# Editing a nanobody against a bacterial NIPSNAP domain protein

The target was a bacterial NIPSNAP domain-containing protein, possibly a single domain of it.

Target sequence: MKAKVVEKVKFAPGKWKEAGALMKNFMEMAQKQGFPPVKIYGFISGGDVVQTLNFVTDWDSLGNMETVMDKMFSDPRMLEMMEKWSNVVESHEVSILKELSPEELGM

The site was a mainly helical surface beside a stretch of β-strand, with hydrophobic side chains set among acidic ones. The binder was a 117-residue nanobody, numbered sequentially rather than by an antibody scheme.

Starting sequence: QVQLQESGGGLVEAGGSLRLSCLGSGLFTSERHQGWFRQAPGKEREFVASIQKYGAGENYADSVKGRFTISRDNAKNTVYLQMSSLKPEDTAVYYCAGINSDFKFVWGQGTQVTVSS

This is the structural model for those sequences.
Amino acid sequence: MKAKVVEKVKFAPGKWKEAGALMKNFMEMAQKQGFPPVKIYGFISGGDVVQTLNFVTDWDSLGNMETVMDKMFSDPRMLEMMEKWSNVVESHEVSILKELSPEELGM
Amino acid sequence: QVQLQESGGGLVEAGGSLRLSCLGSGLFTSERHQGWFRQAPGKEREFVASIQKYGAGENYADSVKGRFTISRDNAKNTVYLQMSSLKPEDTAVYYCAGINSDFKFVWGQGTQVTVSS
Repeated sequence: MKAKVVEKVKFAPGKWKEAGALMKNFMEMAQKQGFPPVKIYGFISGGDVVQTLNFVTDWDSLGNMETVMDKMFSDPRMLEMMEKWSNVVESHEVSILKELSPEELGM
Repeated sequence: QVQLQESGGGLVEAGGSLRLSCLGSGLFTSERHQGWFRQAPGKEREFVASIQKYGAGENYADSVKGRFTISRDNAKNTVYLQMSSLKPEDTAVYYCAGINSDFKFVWGQGTQVTVSS
């Protein structure tokens, strides 16, 4: 089953430099662990357009996603990085989405 | 709701030992990647030790290697930090932290460890 992961991150004011350095490290780790390409979206309108980004990855299977994410989150550096991250973001929401067909909805 | 709860802190003489416990509940199971951080008064919080998901490995800060041991009891959904050869500089609030089944980072409330000289 395919999955789309959307991570919505609102950054704390005045923390852009530290946040940027952490994001670079997260992205490098993700690439090494076999994440699909990460797409980054800002808001043009709606929602909170100030200091909020969406990081999106598309996975061919839920099982592969779980395997790759478990490996990344098991890296010895991850807890320390997440502690630092908690100080530079106001919120970090993770959504795992399944694409539905019209037929699955009875349409 | 509290997903991680620390216990086992207290006052101990230098050279002594303590065992901290971190009980997981709700979305948090002991098989997740988790660890311990500490924060002394007036200092930044620092990493102490971690244990990988499924017990695949352990990591320690240089300042505690050889003195502290992290372990897991999956049946009790609990991670332990065995602290030995304690020094006054180990005095801090100790926090359990980890990554839950929703891939979110969570903290416990902390437990005080005081090492008297």

All structures, and every call on whether binding rose or fell, came from computation and were never checked experimentally.

Initially, the nanobody's CDR3 residues I99, F103 and F105 covered target M69, F73, L79 and M82. R32 in CDR1 and K53 in CDR2 formed salt bridges with target D70, while framework residues lay against target L79, E80 and E83. Each round edited the incumbent, the best design so far, and was compared with it.

## Round 1: S50G, I99Y, F103M, F105E

These edits were predicted to be very harmful, and were dropped. S50 in CDR2 had only grazed target L79, but the CDR3 residues had covered the hydrophobic patch. The variant could not be placed reliably. Putting glutamate near target L79, M82 and E83 was one plausible cause.

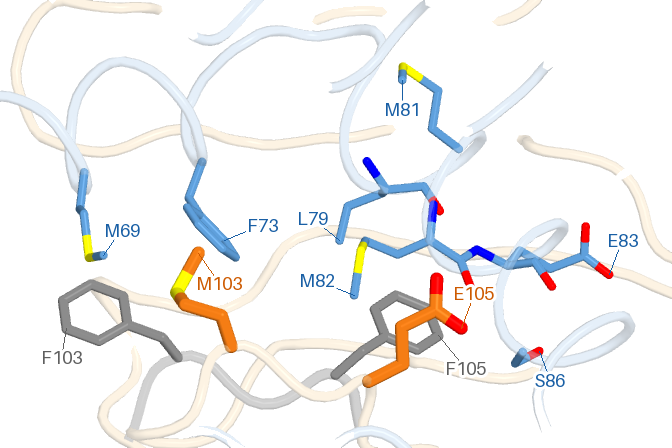
F103M and F105E laid onto the earlier pose near target F73, L79 and M82, with old side chains gray, new ones orange and target residues blue. These views use one predicted model apiece and draw its polar contacts as dashes; the text follows the consensus of the predictions, so the two can differ.

## Round 2: K104N

K104N was expected to enhance affinity greatly, and the variant became the incumbent. The CDR3 lysine had no stable partner, whereas asparagine lay against target V94 and hydrogen-bonded to its backbone. A short amide suits exposed strand backbone and probably anchored the loop. Nanobody Y54 also gained contact with target K71, and F103 with target E66.

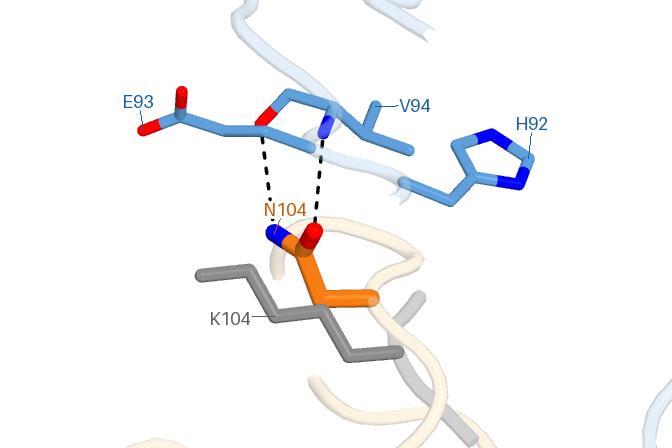
K104N beside target H92, E93 and V94.

## Round 3: D102F

A large loss of affinity was predicted for D102F, which was discarded. The CDR3 aspartate had brushed target V94 and I96. Phenylalanine settled against target M65 and I96, but the pose shifted and nanobody K53 lost its salt bridge to target D70. The new packing apparently did not repay that rearrangement.

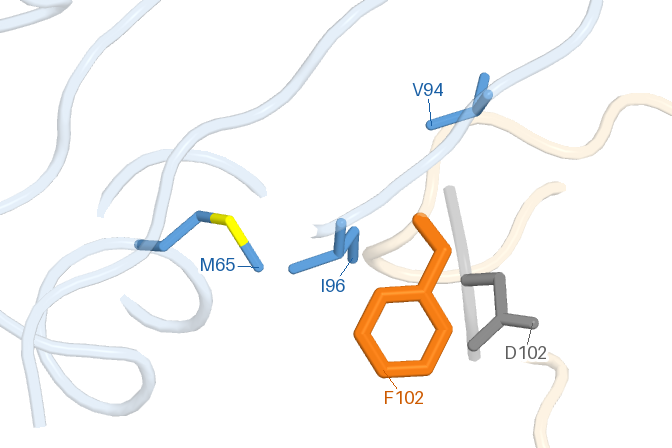
D102F with target M65, V94 and I96.

## Round 4: Y54S, I99V, F103Q, N104R

This set was expected to reduce affinity sharply, so the incumbent stood. Y54 in CDR2 had covered target D70, K71 and S74, F103 had spanned target M65 to F73, and N104 had held the strand. None of their replacements found a lasting contact. V99 kept target F73 and added M82, evidently too little to compensate.

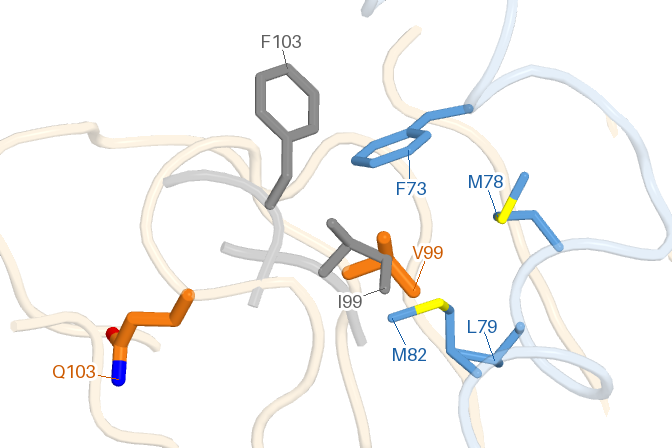
F103Q and I99V near target F73, M78, L79 and M82, with the old binder laid onto the new pose.

## Round 5: S50T, Y54F, I99L, F103L

Together these were predicted to be very harmful and were not kept. T50 remained marginal, and F54 lost the tyrosine's contacts. L99 extended from target F73 to L79 and M82, while L103 kept F73 but otherwise moved to H92 and V94. Nanobody D102 and N104 made new strand hydrogen bonds, yet K53's salt bridge to target D70 disappeared. Gains on the strand seemed to come at the helix's expense.

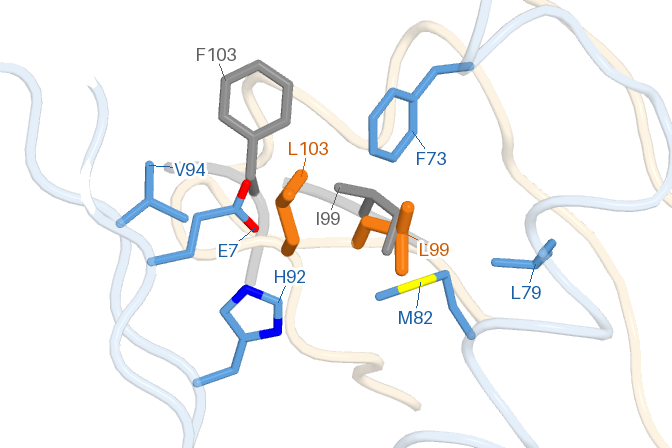
F103L and I99L near target F73, L79, H92 and V94, with the old binder laid onto the new pose.

## Round 6: F103N

F103N alone was expected to reduce affinity substantially and was rejected. The ring had touched target M65, E66, M69, D70 and F73, of which asparagine retained only F73. Nanobody H33 lost packing and K53 lost its salt bridge. In this pose, the ring probably supported its neighbours as well as covering the helix.

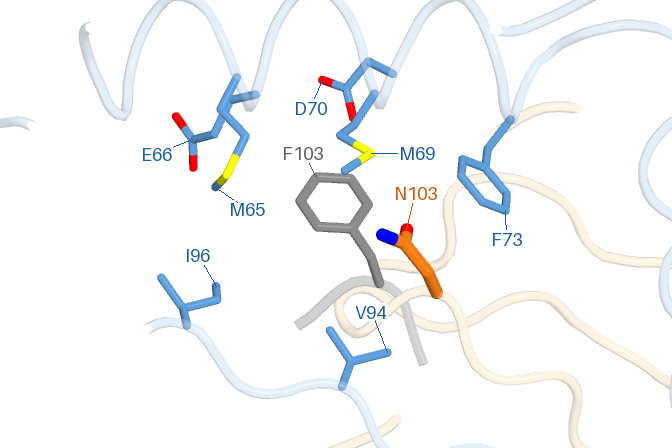
F103N with target M65, E66, M69, D70 and F73.

## Round 7: N104F

The prediction for N104F was strongly harmful, and asparagine stayed. Phenylalanine still touched target V94 but made no hydrogen bond to its backbone, and nanobody H33, Q52 and Y54 each lost some helix contact. Packing alone seemed a poor substitute for the polar anchor.

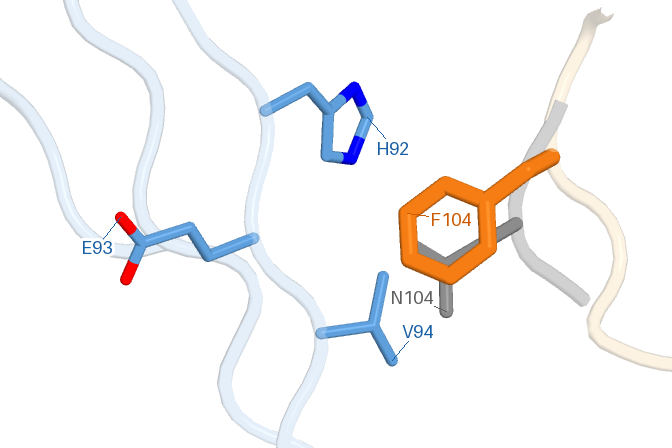
N104F beside target H92, E93 and V94.

## Round 8: S50E, Y54L, F103V, N104R

These edits were expected to reduce affinity severely and were abandoned. They removed the aromatic contacts with the helix and the asparagine bonded to target V94, while putting a charge near target L79. No dependable pose emerged, so their effects could not be separated.

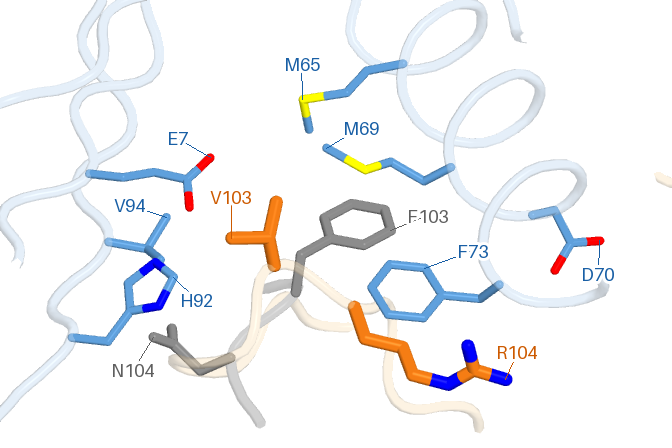
F103V and N104R near target M69, F73, H92 and V94.

## Round 9: F105D

F105D was predicted to be very harmful, leaving the incumbent unchanged. Phenylalanine had rested on target L79 and M82, and with aspartate the complex had no trustworthy model. A short carboxylate is costly to bury against such residues, and nearby target E83 may have repelled it.

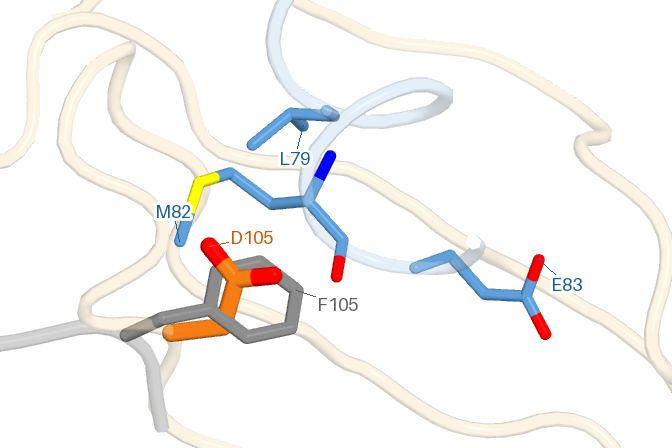
F105D laid onto the earlier pose beside target L79, M82 and E83.

## Round 10: Y54I, N59L, F103I, F105M

A steep fall in affinity was expected from this combination, which was set aside. In CDR2, L59 kept target P76 and added R77, while in CDR3, M105 kept target L79 and M82 and added E83. However, I54 lost the tyrosine's contacts and I103 held only target F73. Reduced helix coverage was the likelier problem.

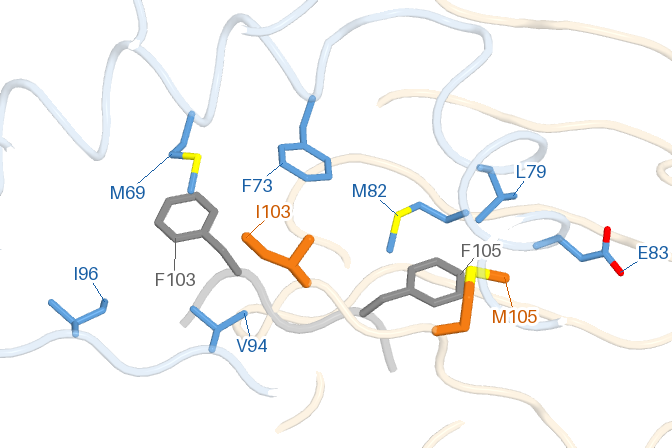
F103I and F105M near target M69, F73, L79 and M82.

## Round 11: Q52L, I99L, N104W, F105Y

This group was predicted to be highly harmful and went no further. The original residues had touched target S74, F73, V94, and L79 with M82, respectively. The variant had no credible placement. Tryptophan may have crowded the strand, but no edit was isolated.

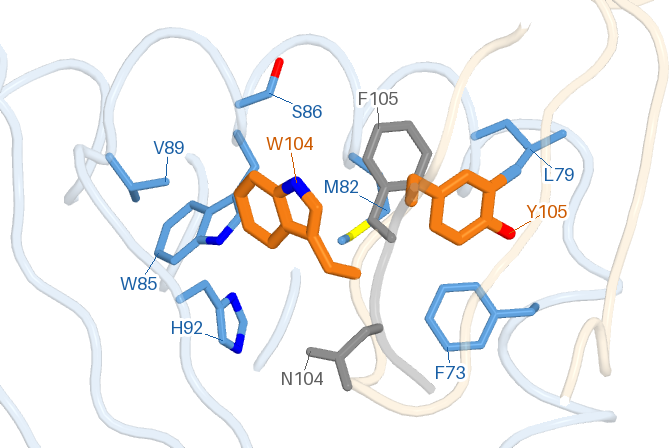
N104W and F105Y near target L79, M82, W85 and H92.

## Round 12: G35S, A97I, G98P, D102S

Affinity was expected to drop heavily with these edits, and none was retained. G35 in CDR1 and A97 and G98 in CDR3 had only skimmed target L79, and D102 was similarly peripheral. Those slight contacts did not explain why the pose became uncertain. Added bulk or proline's rigid backbone may have distorted the nanobody itself.

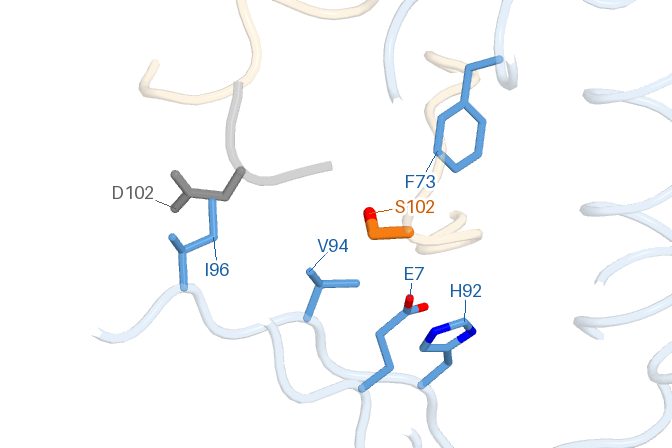
D102S laid onto the earlier pose near target H92, V94 and I96.

## Round 13: N59K, D102E, F103A, F105I

These were predicted to be very harmful, so the incumbent remained. K59 added a salt bridge to target E80, and E102 stayed marginal. A103 kept only target F73, while I105 exchanged target L79 for E83. The new charge pair apparently could not offset the thinner hydrophobic cover.

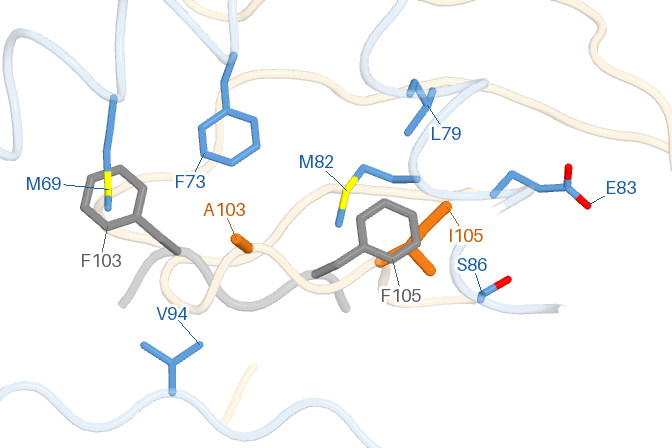
F103A and F105I near target M69, F73, L79 and M82.

## Round 14: H33L, Y54R, D102N, F105M

This set was expected to enhance affinity and became the incumbent. The pose shifted. R54 formed a salt bridge with target E66, and its backbone hydrogen-bonded to D70. The previously marginal position 102, now asparagine, touched target E93 and bonded to the V94 backbone. M105 preserved contact with target L79 and M82 and added E83.

In CDR1, L33 lost histidine's packing and its bond to the target F73 backbone, though nanobody Q34 moved onto target F73 and L79. Some framework contacts also went. Adding a positive charge and removing a negative one plausibly suited this acidic surface, but the credit belonged to the whole set.

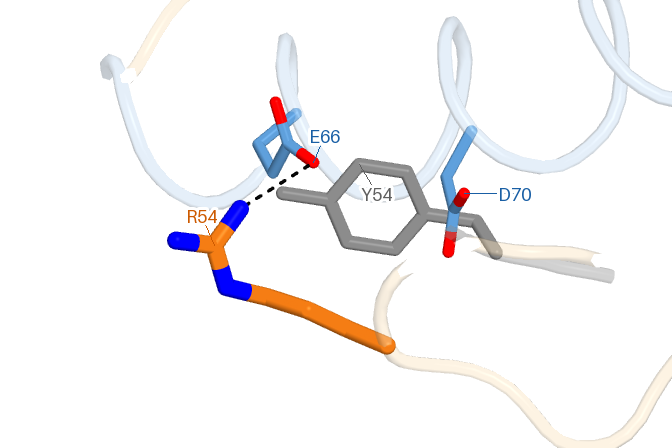
Y54R with target E66 and D70, the old binder laid onto the new pose.

## Round 15: F103R

F103R was predicted to be harmful and was not adopted. In the shifted pose, phenylalanine touched target E7, M69, F73 and V94. Arginine kept these and added a salt bridge to E7, so the contacts did not explain the loss. Partly burying its charge may have been costly.

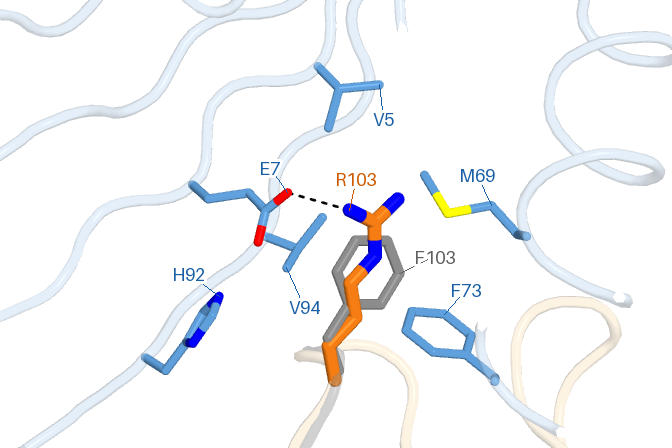
F103R among target E7, M69, F73 and V94.

## Round 16: G55D

G55D was expected to reduce affinity, and glycine stayed. The CDR2 glycine's backbone had hydrogen-bonded to target D70, whereas aspartate lost that bond and merely brushed target S74. Repulsion from D70 was a reasonable explanation.

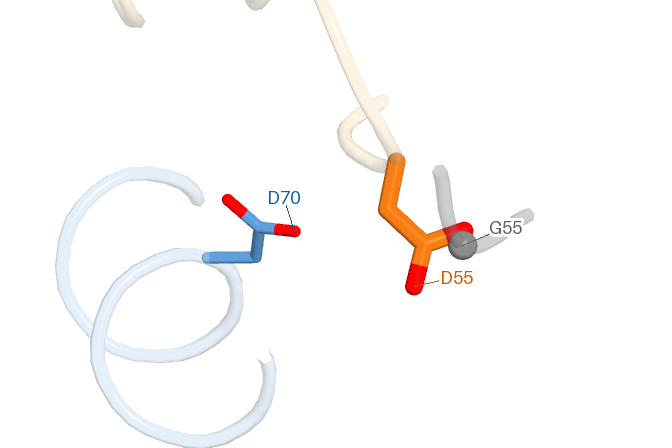
G55D beside target D70.

## Round 17: Q52R, K53E, S101N, N104Y

The predicted effect was very harmful, and the edits were discarded. The pose moved, with R52 touching target S74 instead of D70 and K71. E53 lost its backbone bond to target D70, and nanobody R32 lost a salt bridge to target E66. In CDR3, N101 lost a faint contact, while Y104 bonded to the backbone of target V94 rather than H92. Reversing a charge beside the acidic helix may have contributed.

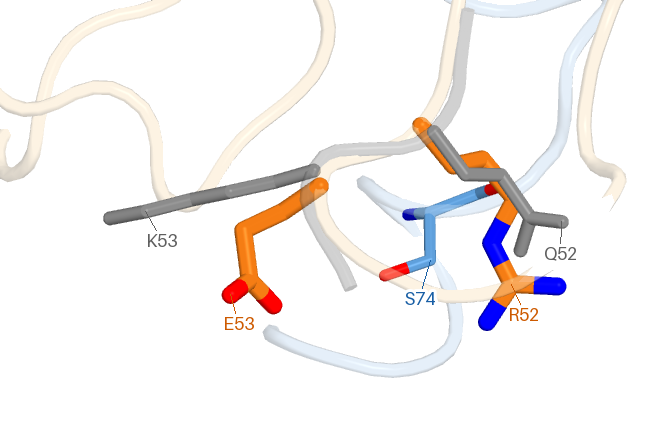
Q52R and K53E near target S74, with the old binder laid onto the new pose.

## Round 18: G55I, G57V, I99V, F103N

These edits were predicted to be helpful, and the variant took over as incumbent. I55 exchanged glycine's backbone bond for packing against target D70, and V57 gave an unengaged CDR2 position contact with target S74. V99 kept target M82 but released F73.

N103 left target M69 and F73, hydrogen-bonded to E7 and lay against M82, H92 and V94. Nanobody R32 reached target M69, and L33 covered F73 and M78. This redistribution may explain why F103N, predicted to be harmful alone in round 6, was accommodated here, although its own contribution was not isolated.

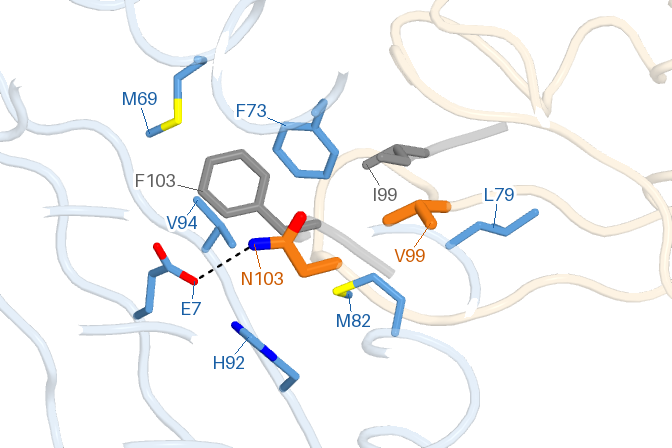
F103N and I99V near target E7, F73, M82, H92 and V94.

## Round 19: V57T

V57T was predicted to be harmless but brought no clear gain, so valine stayed. Both similarly sized, branched side chains rested on target S74, suggesting that the hydroxyl mattered little.

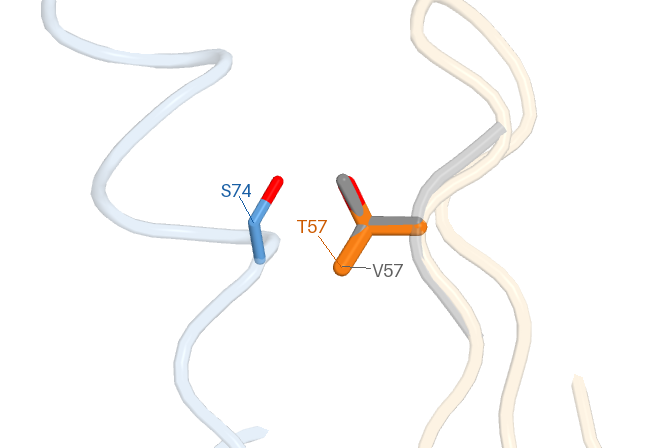
V57T beside target S74.

## What the target favored

The round 18 design was the best overall, with a confidently modelled interface and much better predicted binding than the start. It carried H33L, Y54R, G55I, G57V, I99V, D102N, F103N, K104N and F105M.

Final sequence: QVQLQESGGGLVEAGGSLRLSCLGSGLFTSERLQGWFRQAPGKEREFVASIQKRIAVENYADSVKGRFTISRDNAKNTVYLQMSSLKPEDTAVYYCAGVNSNNNMVWGQGTQVTVSS

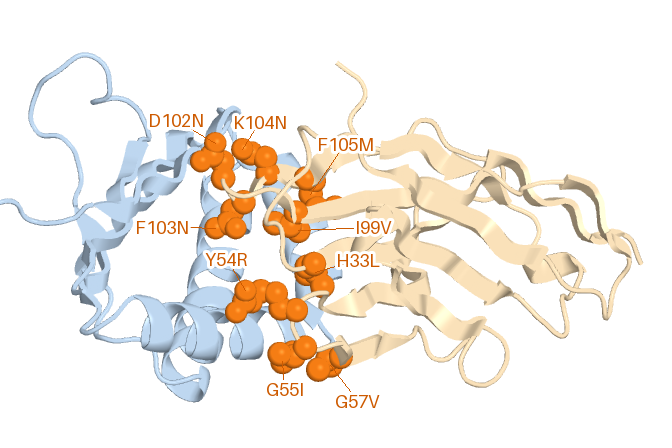
The final complex, with the target pale blue, the binder pale orange and side chains that differ from the start as orange spheres.

The predictions favored hydrophobic cover over target F73, M78, L79 and M82, supplied by nanobody L33, V99 and M105, with framework F37 and F47 alongside. At the acidic rim they favored arginines: R32 and R54 paired with target D70, R54 also with E66, and framework R45 with E83. In CDR2, Q52 and N59 supplied hydrogen bonds to the target backbone, while branched residues at 55 and 57 rested on target D70 and S74.

Along the strands, the predictions favored short, neutral amides. Nanobody N102 bonded to the backbone of target V94, N103 to E7, and N104 to the backbone of H92. Asparagine at 104 was the only gain traced to a single edit.

The predictions argued against aspartate at nanobody positions 55 and 105, phenylalanine at 102 and 104, and arginine at 103. They also disfavored giving up the ring at 103 unless other residues took over its cover of target M69 and F73.